# Mutations in a minibinder against an Acinetobacter IraD/Gp25-like protein

The target is an IraD/Gp25-like domain-containing protein from Acinetobacter.

Target sequence: MMSCSTGQLLQDEIDSIQQSLTDILSTPLNLRIMRRNYGSRLADLIDQPVNDALIVQLYSAIYTPILRWENRISIEKIAVSNISSGGLMIDLEAVHLLSGQSLNLNIPLKMGAIA

Starting binder sequence: SDERREYYRRRFSRLISGFGHIFSLIKRIIKNNPEELEDEEFVRDAKELFEYFIEQFINILKEAQ

Computed backbone of the complex, before any changes:
């Protein structure tokens, strides 16, 4: 019987990607001195009135830093919901490039001054 | 192989679908609020989104060779 260790290694990789995405998207830009431009301006956007223009800004604030800082995946589609000054929910459809496996990640971000 | 070719075909198709969703949103904004084309932040954000998808399409073509 084949062990489940190969499945565990892929799940560990997926968990690592989830944590990386959470870190990138929750880090304000220029917070990390040693990694200039690391992070996202996402936190600056979520306290504004929600409309279609804001959704475009949110998409840009998600896609761009992921392109720069998380190259193990290619994003196919994003949906954002529950937008407030305290955070948002990101549903991400992507491909894990090394394995070719489709990923469906749910990334809750907690942001804002109350934390 | 046929499996490899089908993999890249599927990747390309899904990326087109995701781009189409974003493009439709941008098109709707411009139709309803054409003044957004004068907003430097909107134009930058739209440009960055197009650049993301262009880069992904280019990467698929490079990988498929």
């Amino acid at each position: 019987m084949m062990s489940c260790s190969t499945g565990q290694l892929l799940q560990d990789e997926i968990d690592s990607i989830q944590q990386s995405l959470t870190d990138i998207l929750s880090t304000p830009l220029n917070l990390r001195i040693m990694r200039r431009n690391y992070g996202s301006r996402l936190a600056d956007l979520i306290d504004q009135p929600v409309n279609d223009a804001l959704i475009v800004q949110l998409y840009s604030a998600i896609y761009t830093p992921i392109l720069r800082w998380e190259n193990r995946i290619s994003i196919e589609k994003i949906a954002v919901s529950n937008i407030s000054s305290g955070g948002l929910m990101i549903d991400l459809e992507a491909v894990h490039l090394l394995s070719g496996q489709s990923l469906n990640l749910n990334i809750p971000l907690k942001m804002g001054a109350i934390a | 192989s046929d499996e490899r070719r089908e993999y890249y075909r599927r990747r390309f198709s899904r990326l087109i679908s995701g781009f189409g969703h974003i493009f439709s949103l941008i098109k709707r904004i411009i139709k309803n609020n054409p003044e957004e084309l004068e907003d430097e932040e909107f134009v930058r954000d739209a440009k960055e989104l197009f650049e993301y998808f262009i880069e992904q399409f280019i990467n698929i073509l490079k990988e498929a060779q």

All structures and outcomes described here are computational predictions, and none has been checked by experiment.

## Trial 1: Tyr7→Thr + Arg28→Glu

Both mutations lie in helix 1 of the starting binder, where Tyr7 rests against target Gly100 and Arg28 forms a salt bridge with target Asp52. Predicted affinity falls sharply, and the starting design remains the incumbent. Neither new residue holds a contact, and binder Leu25 also loses target Asp52. Glutamate probably repels that aspartate, while threonine may be too short to reach the glycine, but the two effects cannot be separated.

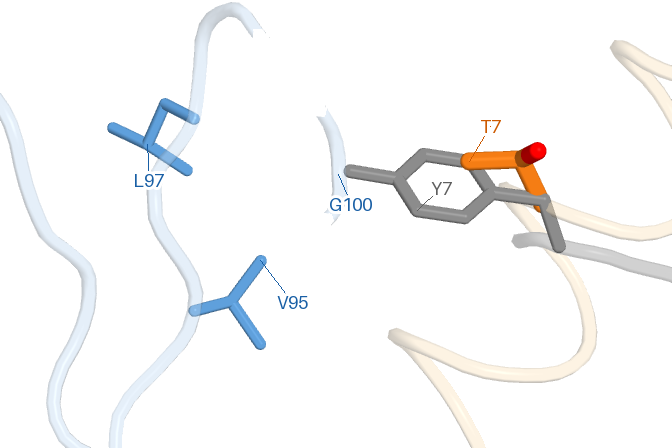
Tyr7→Thr near target Val95, Leu97 and Gly100, with the old side chain in gray, the new one in orange and target residues in blue. Throughout, dashed lines are the polar contacts of just the one model drawn; the discussion ignores those that don't recur across predictions.

## Trial 2: Asp2→Arg + Ile29→Val

In helix 1, binder Asp2 has no lasting contact with the target, whereas Ile29 lies against target Asp52 and Val56. Predicted affinity rises, and both mutations enter the incumbent. Val29 now meets target Asp52 and Ala53, while binder Ile26 picks up target Val56. The smaller side chain may let the helices settle together more comfortably. Arg2 finds no partner, although an effect of its charge cannot be excluded.

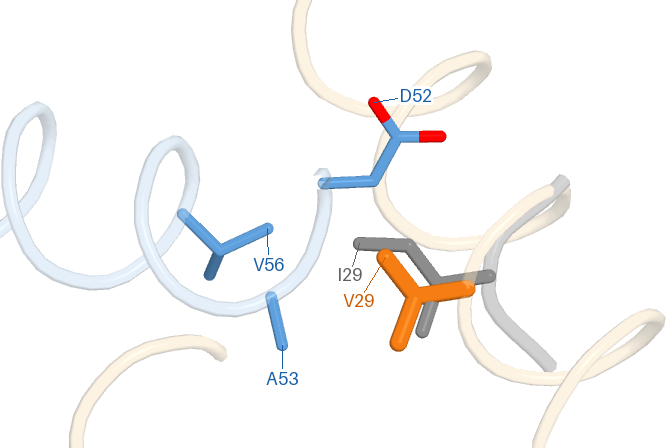
Ile29→Val beside target Asp52, Ala53 and Val56.

## Trial 3: Asp45→Phe

Binder Asp45, in helix 3, forms a salt bridge with target Arg41, touches target Gln57 and Ser60, and hydrogen-bonds to that serine. With phenylalanine here, predicted affinity falls and the incumbent stands. The ring still touches both polar residues, and its backbone bonds to the serine, but the salt bridge is gone, as is the bond from binder Glu48 to target Thr64. Hydrophobic bulk seems a poor substitute for a carboxylate in this polar patch.

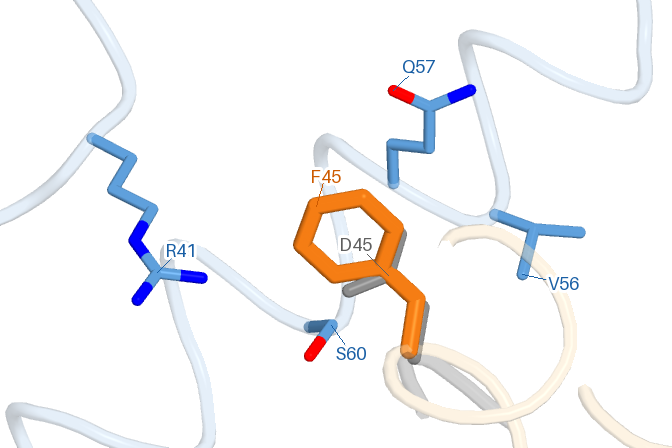
Asp45→Phe among target Arg41, Val56, Gln57 and Ser60.

## Trial 4: Leu15→Arg

Leu15, in binder helix 1, only grazes the target strand residues Ile75 and Glu76. Predicted affinity falls on mutation to arginine, so leucine stays. Arg15 nevertheless pairs with target Glu76 and hydrogen-bonds to target Ser74 and the strand backbone. Meanwhile, binder Arg11 leaves target Val95, and binder Arg14 and Asp45 lose their bonds to target Ser102 and Ser60, respectively. These losses, perhaps with crowding of positive charges, may outweigh the gains.

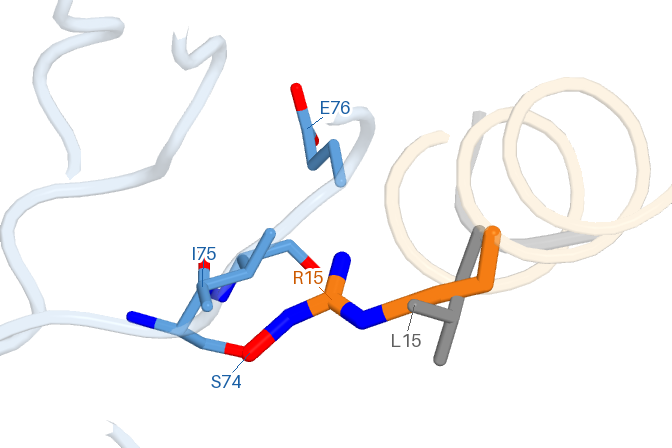
Leu15→Arg alongside target Ser74, Ile75 and Glu76.

## Trial 5: Tyr7→Phe + Asp45→Glu

Binder Tyr7, which touches target Gly100, loses its hydroxyl, and binder Asp45, which engages target Arg41, Gln57 and Ser60, grows by one carbon. The result is a large fall in predicted affinity, and neither mutation is kept. Phe7 reaches target Val95 as well as Gly100. Glu45 retains the salt bridge but hydrogen-bonds to target Gln57 in place of Ser60, and binder Tyr52 stops packing against target Ile75. The longer acid may displace helix 3, though the contacts, which include gains elsewhere, do not explain so large a loss.

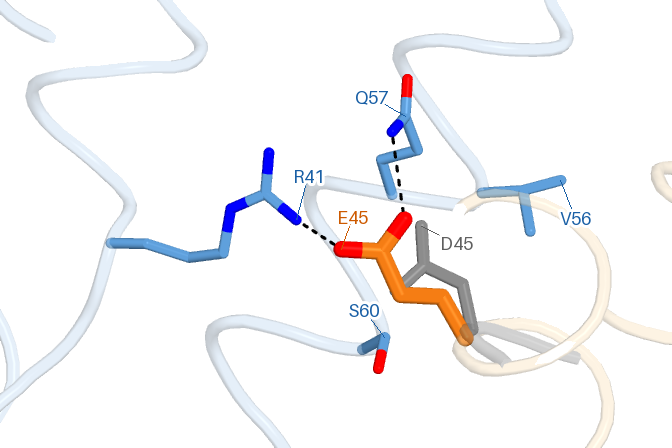
Asp45→Glu with target Arg41, Val56, Gln57 and Ser60.

## Trial 6: Val29→Trp

Binder Val29 sits against target Asp52 and Ala53, at the start of a target helix. Predicted affinity falls steeply with tryptophan, and the incumbent keeps valine. The indole retains both neighbours and adds target Asn51, but packing is lost between binder Leu25 and target Val56, and between binder Tyr52 and target Ile75. A bulky residue probably wedges the surfaces apart, consistent with the earlier gain when isoleucine gave way to valine.

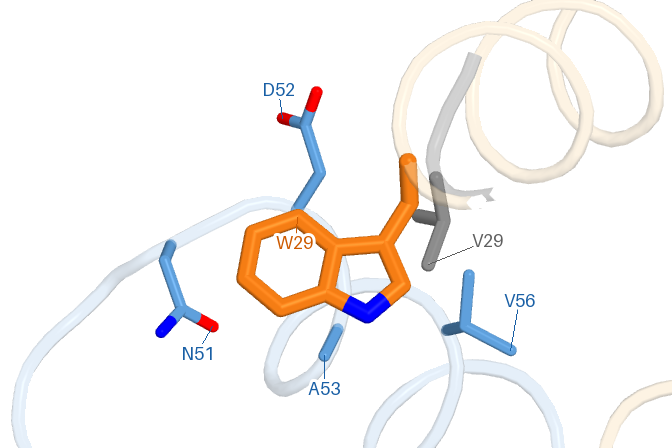
Val29→Trp beside target Asn51, Asp52, Ala53 and Val56.

## Trial 7: Glu36→Tyr

Glu36, in binder helix 2, makes only glancing contact with target Ala53. Predicted affinity is essentially unchanged by tyrosine, which is not adopted. The ring does settle against the alanine, but covering a lone methyl group presumably offers little.

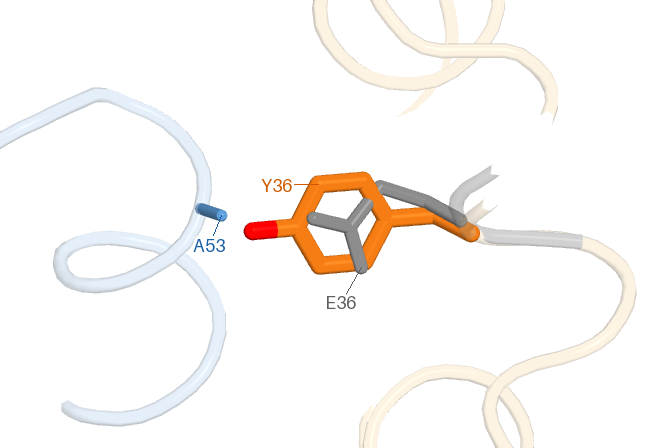
Glu36→Tyr next to target Ala53.

## Trial 8: Arg28→Gln + Phe53→Tyr

Binder Arg28 pairs with target Asp52, and Phe53, in helix 3, leans on target Tyr63. Predicted affinity holds about level, leaving the incumbent in place. Gln28 replaces the salt bridge with a hydrogen bond, while Tyr53 keeps the ring contact and bonds to target Tyr63 and the backbone of target Glu76. Helix 1 gains polar contacts with the target strands, but its Leu25 loses target Asp52 and Val56. The mutations may each be tolerated, or their effects may cancel.

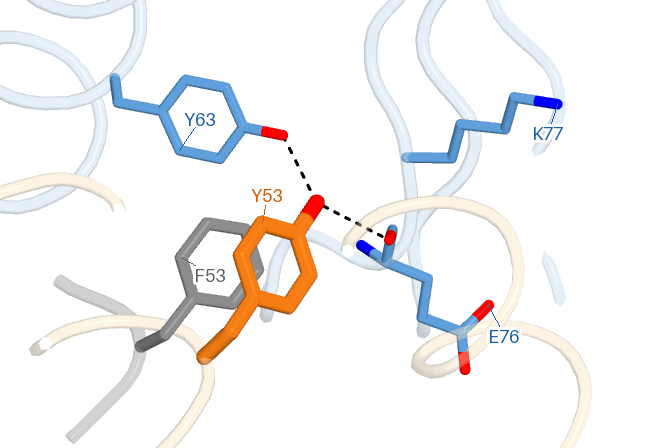
Phe53→Tyr near target Tyr63, Glu76 and Lys77.

## Trial 9: Arg28→Asn + Phe53→Val

The same binder positions, facing target Asp52 and Tyr63, now receive shorter side chains. Predicted affinity falls markedly, and the pair is discarded. Neither Asn28 nor Val53 engages the target consistently. Binder Asp45 also shifts its hydrogen bond from target Ser60 to Gln57, and binder Tyr52 loses its packing with target Ile75. Comparison with trial 8 suggests that reach matters at one or both positions.

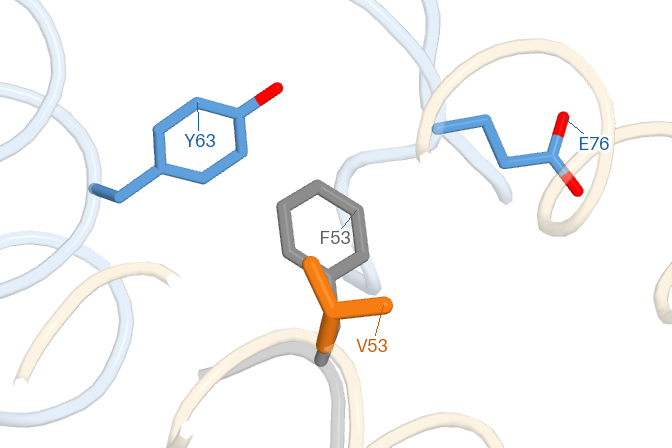
Phe53→Val near target Tyr63 and Glu76.

## Trial 10: Tyr7→Ala + Glu63→Phe

Binder Tyr7 contacts target Gly100, while binder Glu63, near the end of helix 3, has no stable partner on the target. Predicted affinity falls, and the incumbent is retained. Neither replacement makes a lasting contact. Loss of the tyrosine ring is the simplest explanation, although exchanging a charged residue for a hydrophobic one outside the interface could also carry a cost.

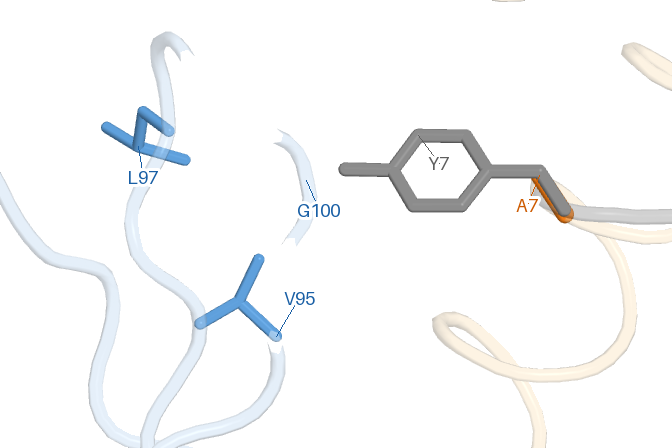
Tyr7→Ala with target Val95, Leu97 and Gly100.

## Trial 11: Arg14→Gln

Arg14, in binder helix 1, lies along target Glu76 and hydrogen-bonds to target Ser102. Glutamine leaves predicted affinity much as it was and is not carried forward. It preserves the contact with the glutamate but loses the bond to the serine, suggesting that neither that bond nor the positive charge contributes much in this incumbent.

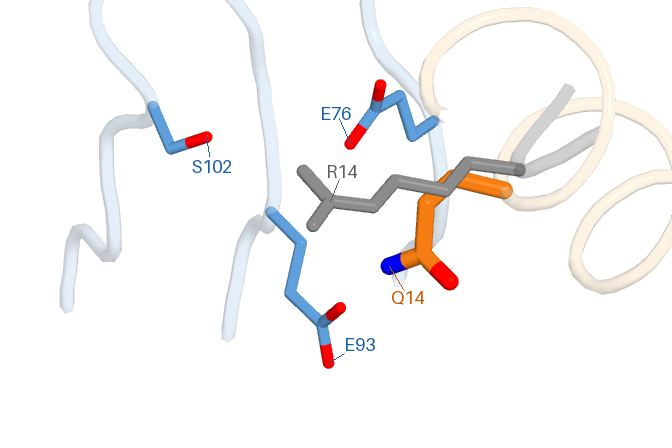
Arg14→Gln among target Glu76, Glu93 and Ser102.

## Trial 12: Ile26→Met

Binder Ile26, in helix 1, has touched target Val56 since trial 2. Predicted affinity shows no clear change with methionine, so isoleucine remains. Met26 lets go of the valine, and binder Asp45 and Glu48 lose their bonds to target Ser60. New contacts, including a salt bridge from binder Glu41 to target Arg41, may compensate.

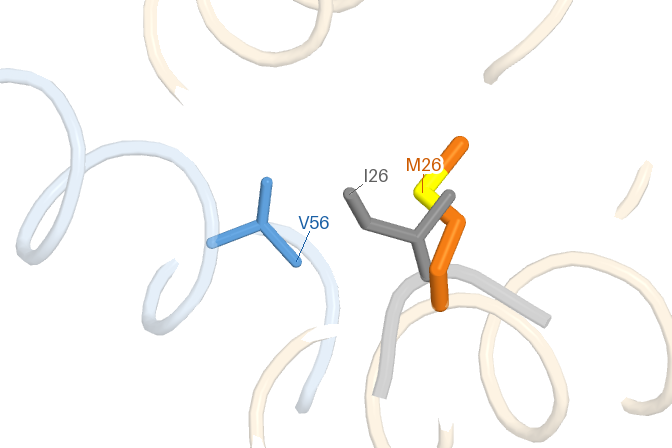
Ile26→Met beside target Val56.

## Trial 13: Glu48→Asn + Phe50→Met

In binder helix 3, Glu48 hydrogen-bonds to target Ser60 and Thr64, whereas Phe50 has no persistent target contact. Predicted affinity stays roughly the same, and the incumbent is unchanged. The shorter Asn48 merely brushes those two residues, and Met50 remains unengaged. The glutamate's bonds appear dispensable, perhaps because water satisfies the same hydroxyls almost as well.

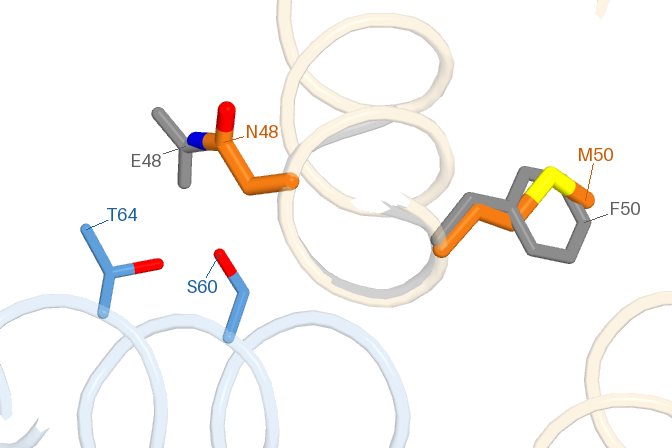
Glu48→Asn + Phe50→Met with target Ser60 and Thr64.

## Trial 14: Tyr52→Arg

Binder Tyr52, in helix 3, nestles among target Tyr63, Leu67 and Ile75 and hydrogen-bonds to the isoleucine's backbone. Predicted affinity hardly moves, and tyrosine is retained. Arg52 keeps only target Leu67, and binder Phe53 loses target Tyr63. However, binder Phe19 takes up that ring, and binder Arg11 bonds to target Ser74 and Glu76. Helix 1 seems to make up for what helix 3 gives away.

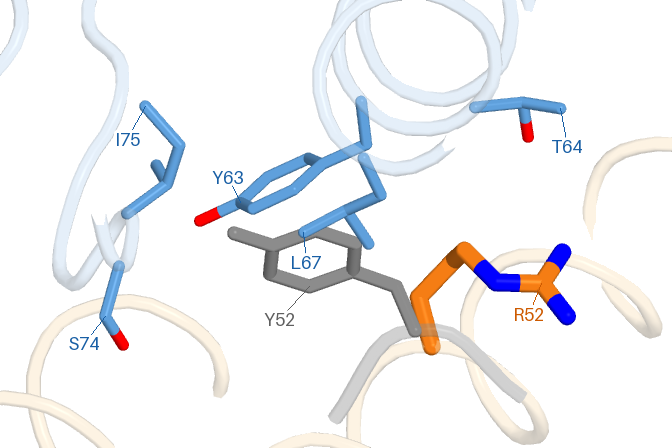
Tyr52→Arg among target Tyr63, Thr64, Leu67, Ser74 and Ile75.

## Trial 15: Arg11→Leu + Ile22→Met

Along binder helix 1, Arg11 rests on target Val95 and Ile22 on target Tyr59. A pronounced fall in predicted affinity follows, and both mutations are dropped. Leu11 still touches the valine, but Met22 has no steady hold on the tyrosine. Flexible methionine may fit the ring less well than a branched side chain, and removing a positive charge near target Glu76 may also matter. The trial does not distinguish these causes.

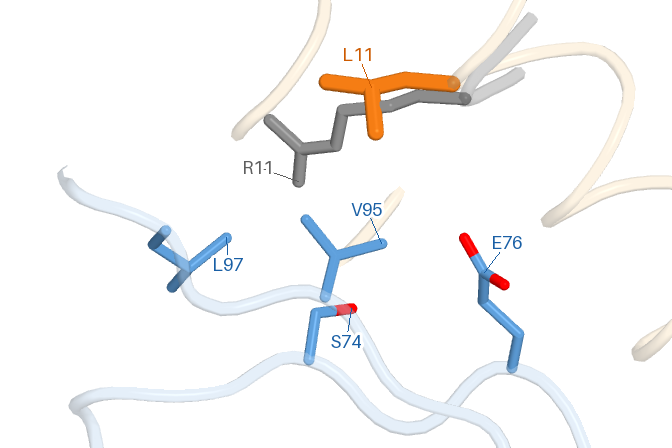
Arg11→Leu near target Ser74, Glu76, Val95 and Leu97.

## Trial 16: Ile22→Val

Binder Ile22, against target Tyr59, is now shortened by one carbon. Predicted affinity is about equal to that of the incumbent, which stays. Val22 preserves the contact, so a smaller β-branched side chain appears sufficient to meet the aromatic ring.

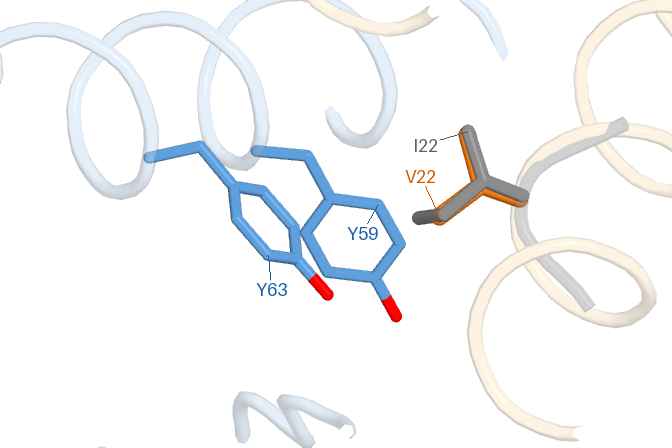
Ile22→Val beside target Tyr59 and Tyr63.

## Trial 17: Gln56→Leu

Binder Gln56, in helix 3, hydrogen-bonds to target Ser74. With leucine, predicted affinity rises, and this design becomes the incumbent. Leu56 only skims target Tyr63, Leu67, Ser74 and Ile75. Elsewhere, binder Tyr7 gains a bond to the backbone of target Gly100, and binder Arg11 gains a salt bridge with target Glu76. Some contacts disappear, including the bond from binder Tyr52 to target Ile75. Leucine may suit these largely nonpolar surroundings, but its light contact suggests that the benefit comes partly from repositioning the binder.

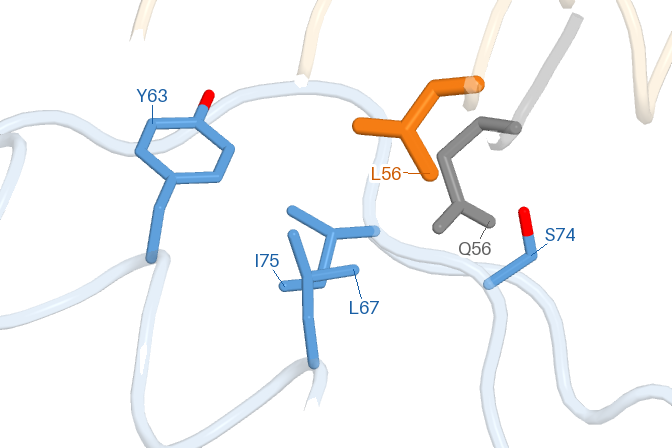
Gln56→Leu near target Tyr63, Leu67, Ser74 and Ile75.

## Trial 18: Arg11→Leu + Leu15→His

In the new incumbent, binder Arg11 touches target Val95 and forms a salt bridge with target Glu76, which binder Leu15 also contacts. Predicted affinity falls substantially, and neither mutation is kept. His15 hydrogen-bonds to target Ser74 and the backbone of target Ile75, but Leu11 disengages, and binder Tyr7 and Ser17 lose their bonds to target Gly100 and Lys77. Both trials containing Arg11→Leu fare badly, which points to a role for the arginine, although neither isolates it.

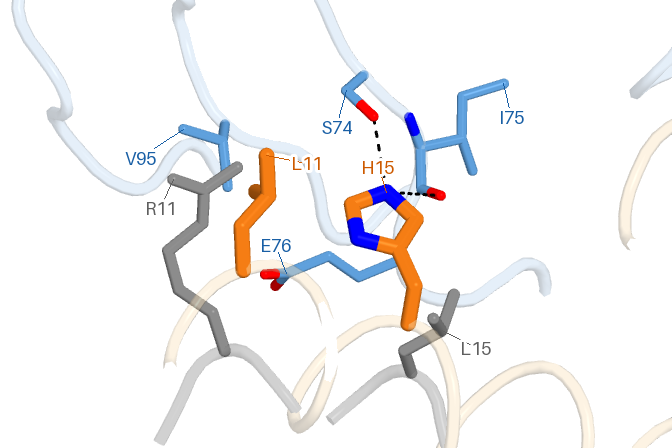
Arg11→Leu + Leu15→His with target Ser74, Ile75, Glu76 and Val95.

## The design carrying Asp2→Arg + Ile29→Val + Gln56→Leu

The best design overall is the incumbent from trial 17, whose three mutations give it higher predicted affinity than the starting binder. Its interface is modelled with confidence.

Final binder sequence: SRERREYYRRRFSRLISGFGHIFSLIKRVIKNNPEELEDEEFVRDAKELFEYFIELFINILKEAQ

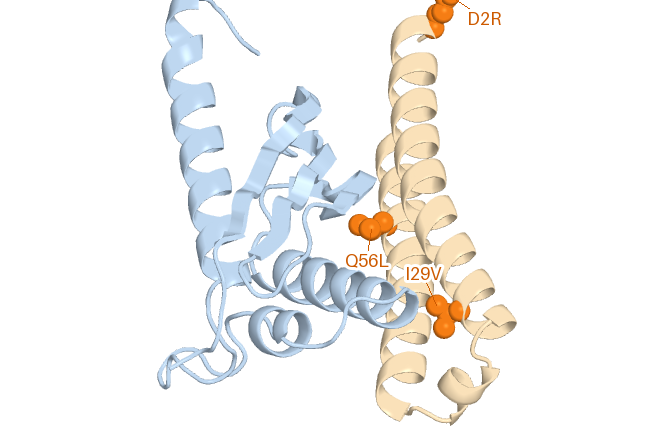
The final complex, with the target in pale blue, the binder in pale orange and the side chains that differ from the start as orange spheres.

The predictions favor a binder that covers the target helix running from Asp52 to Leu67 with hydrophobic side chains from helices 1 and 3. Binder Leu25, Ile26 and Phe42 gather around target Val56, while binder Phe19, Ile22, Leu49 and Tyr52 cover target Tyr59 and Tyr63. Several of these were never mutated, so their importance is inferred from contacts alone. Binder position 29 does best with a small residue such as valine, and position 22 accepts isoleucine or valine. Leucine is preferred to glutamine at binder position 56, the only gain traced to a single mutation, and an aromatic ring is the safer choice at position 53.

Around this core, the predictions favor complementary charges: binder Arg11 opposite target Glu76, binder Asp45 opposite target Arg41, and arginine, or possibly glutamine, at binder position 28 opposite target Asp52. Binder Tyr7 also seems worth keeping beside target Gly100, although the evidence for positions 7, 11, 28 and 53 comes entirely from paired mutations. Binder positions 14, 26, 36, 48 and 52 tolerate the replacements tried.

The changes to avoid in the binder, on these predictions, are bulk at position 29, phenylalanine at 45 and arginine at 15, and probably also leucine at 11 and an acidic or short side chain at 28. Extra contacts at one residue are a poor guide to predicted affinity when they come at the expense of the rest of the interface.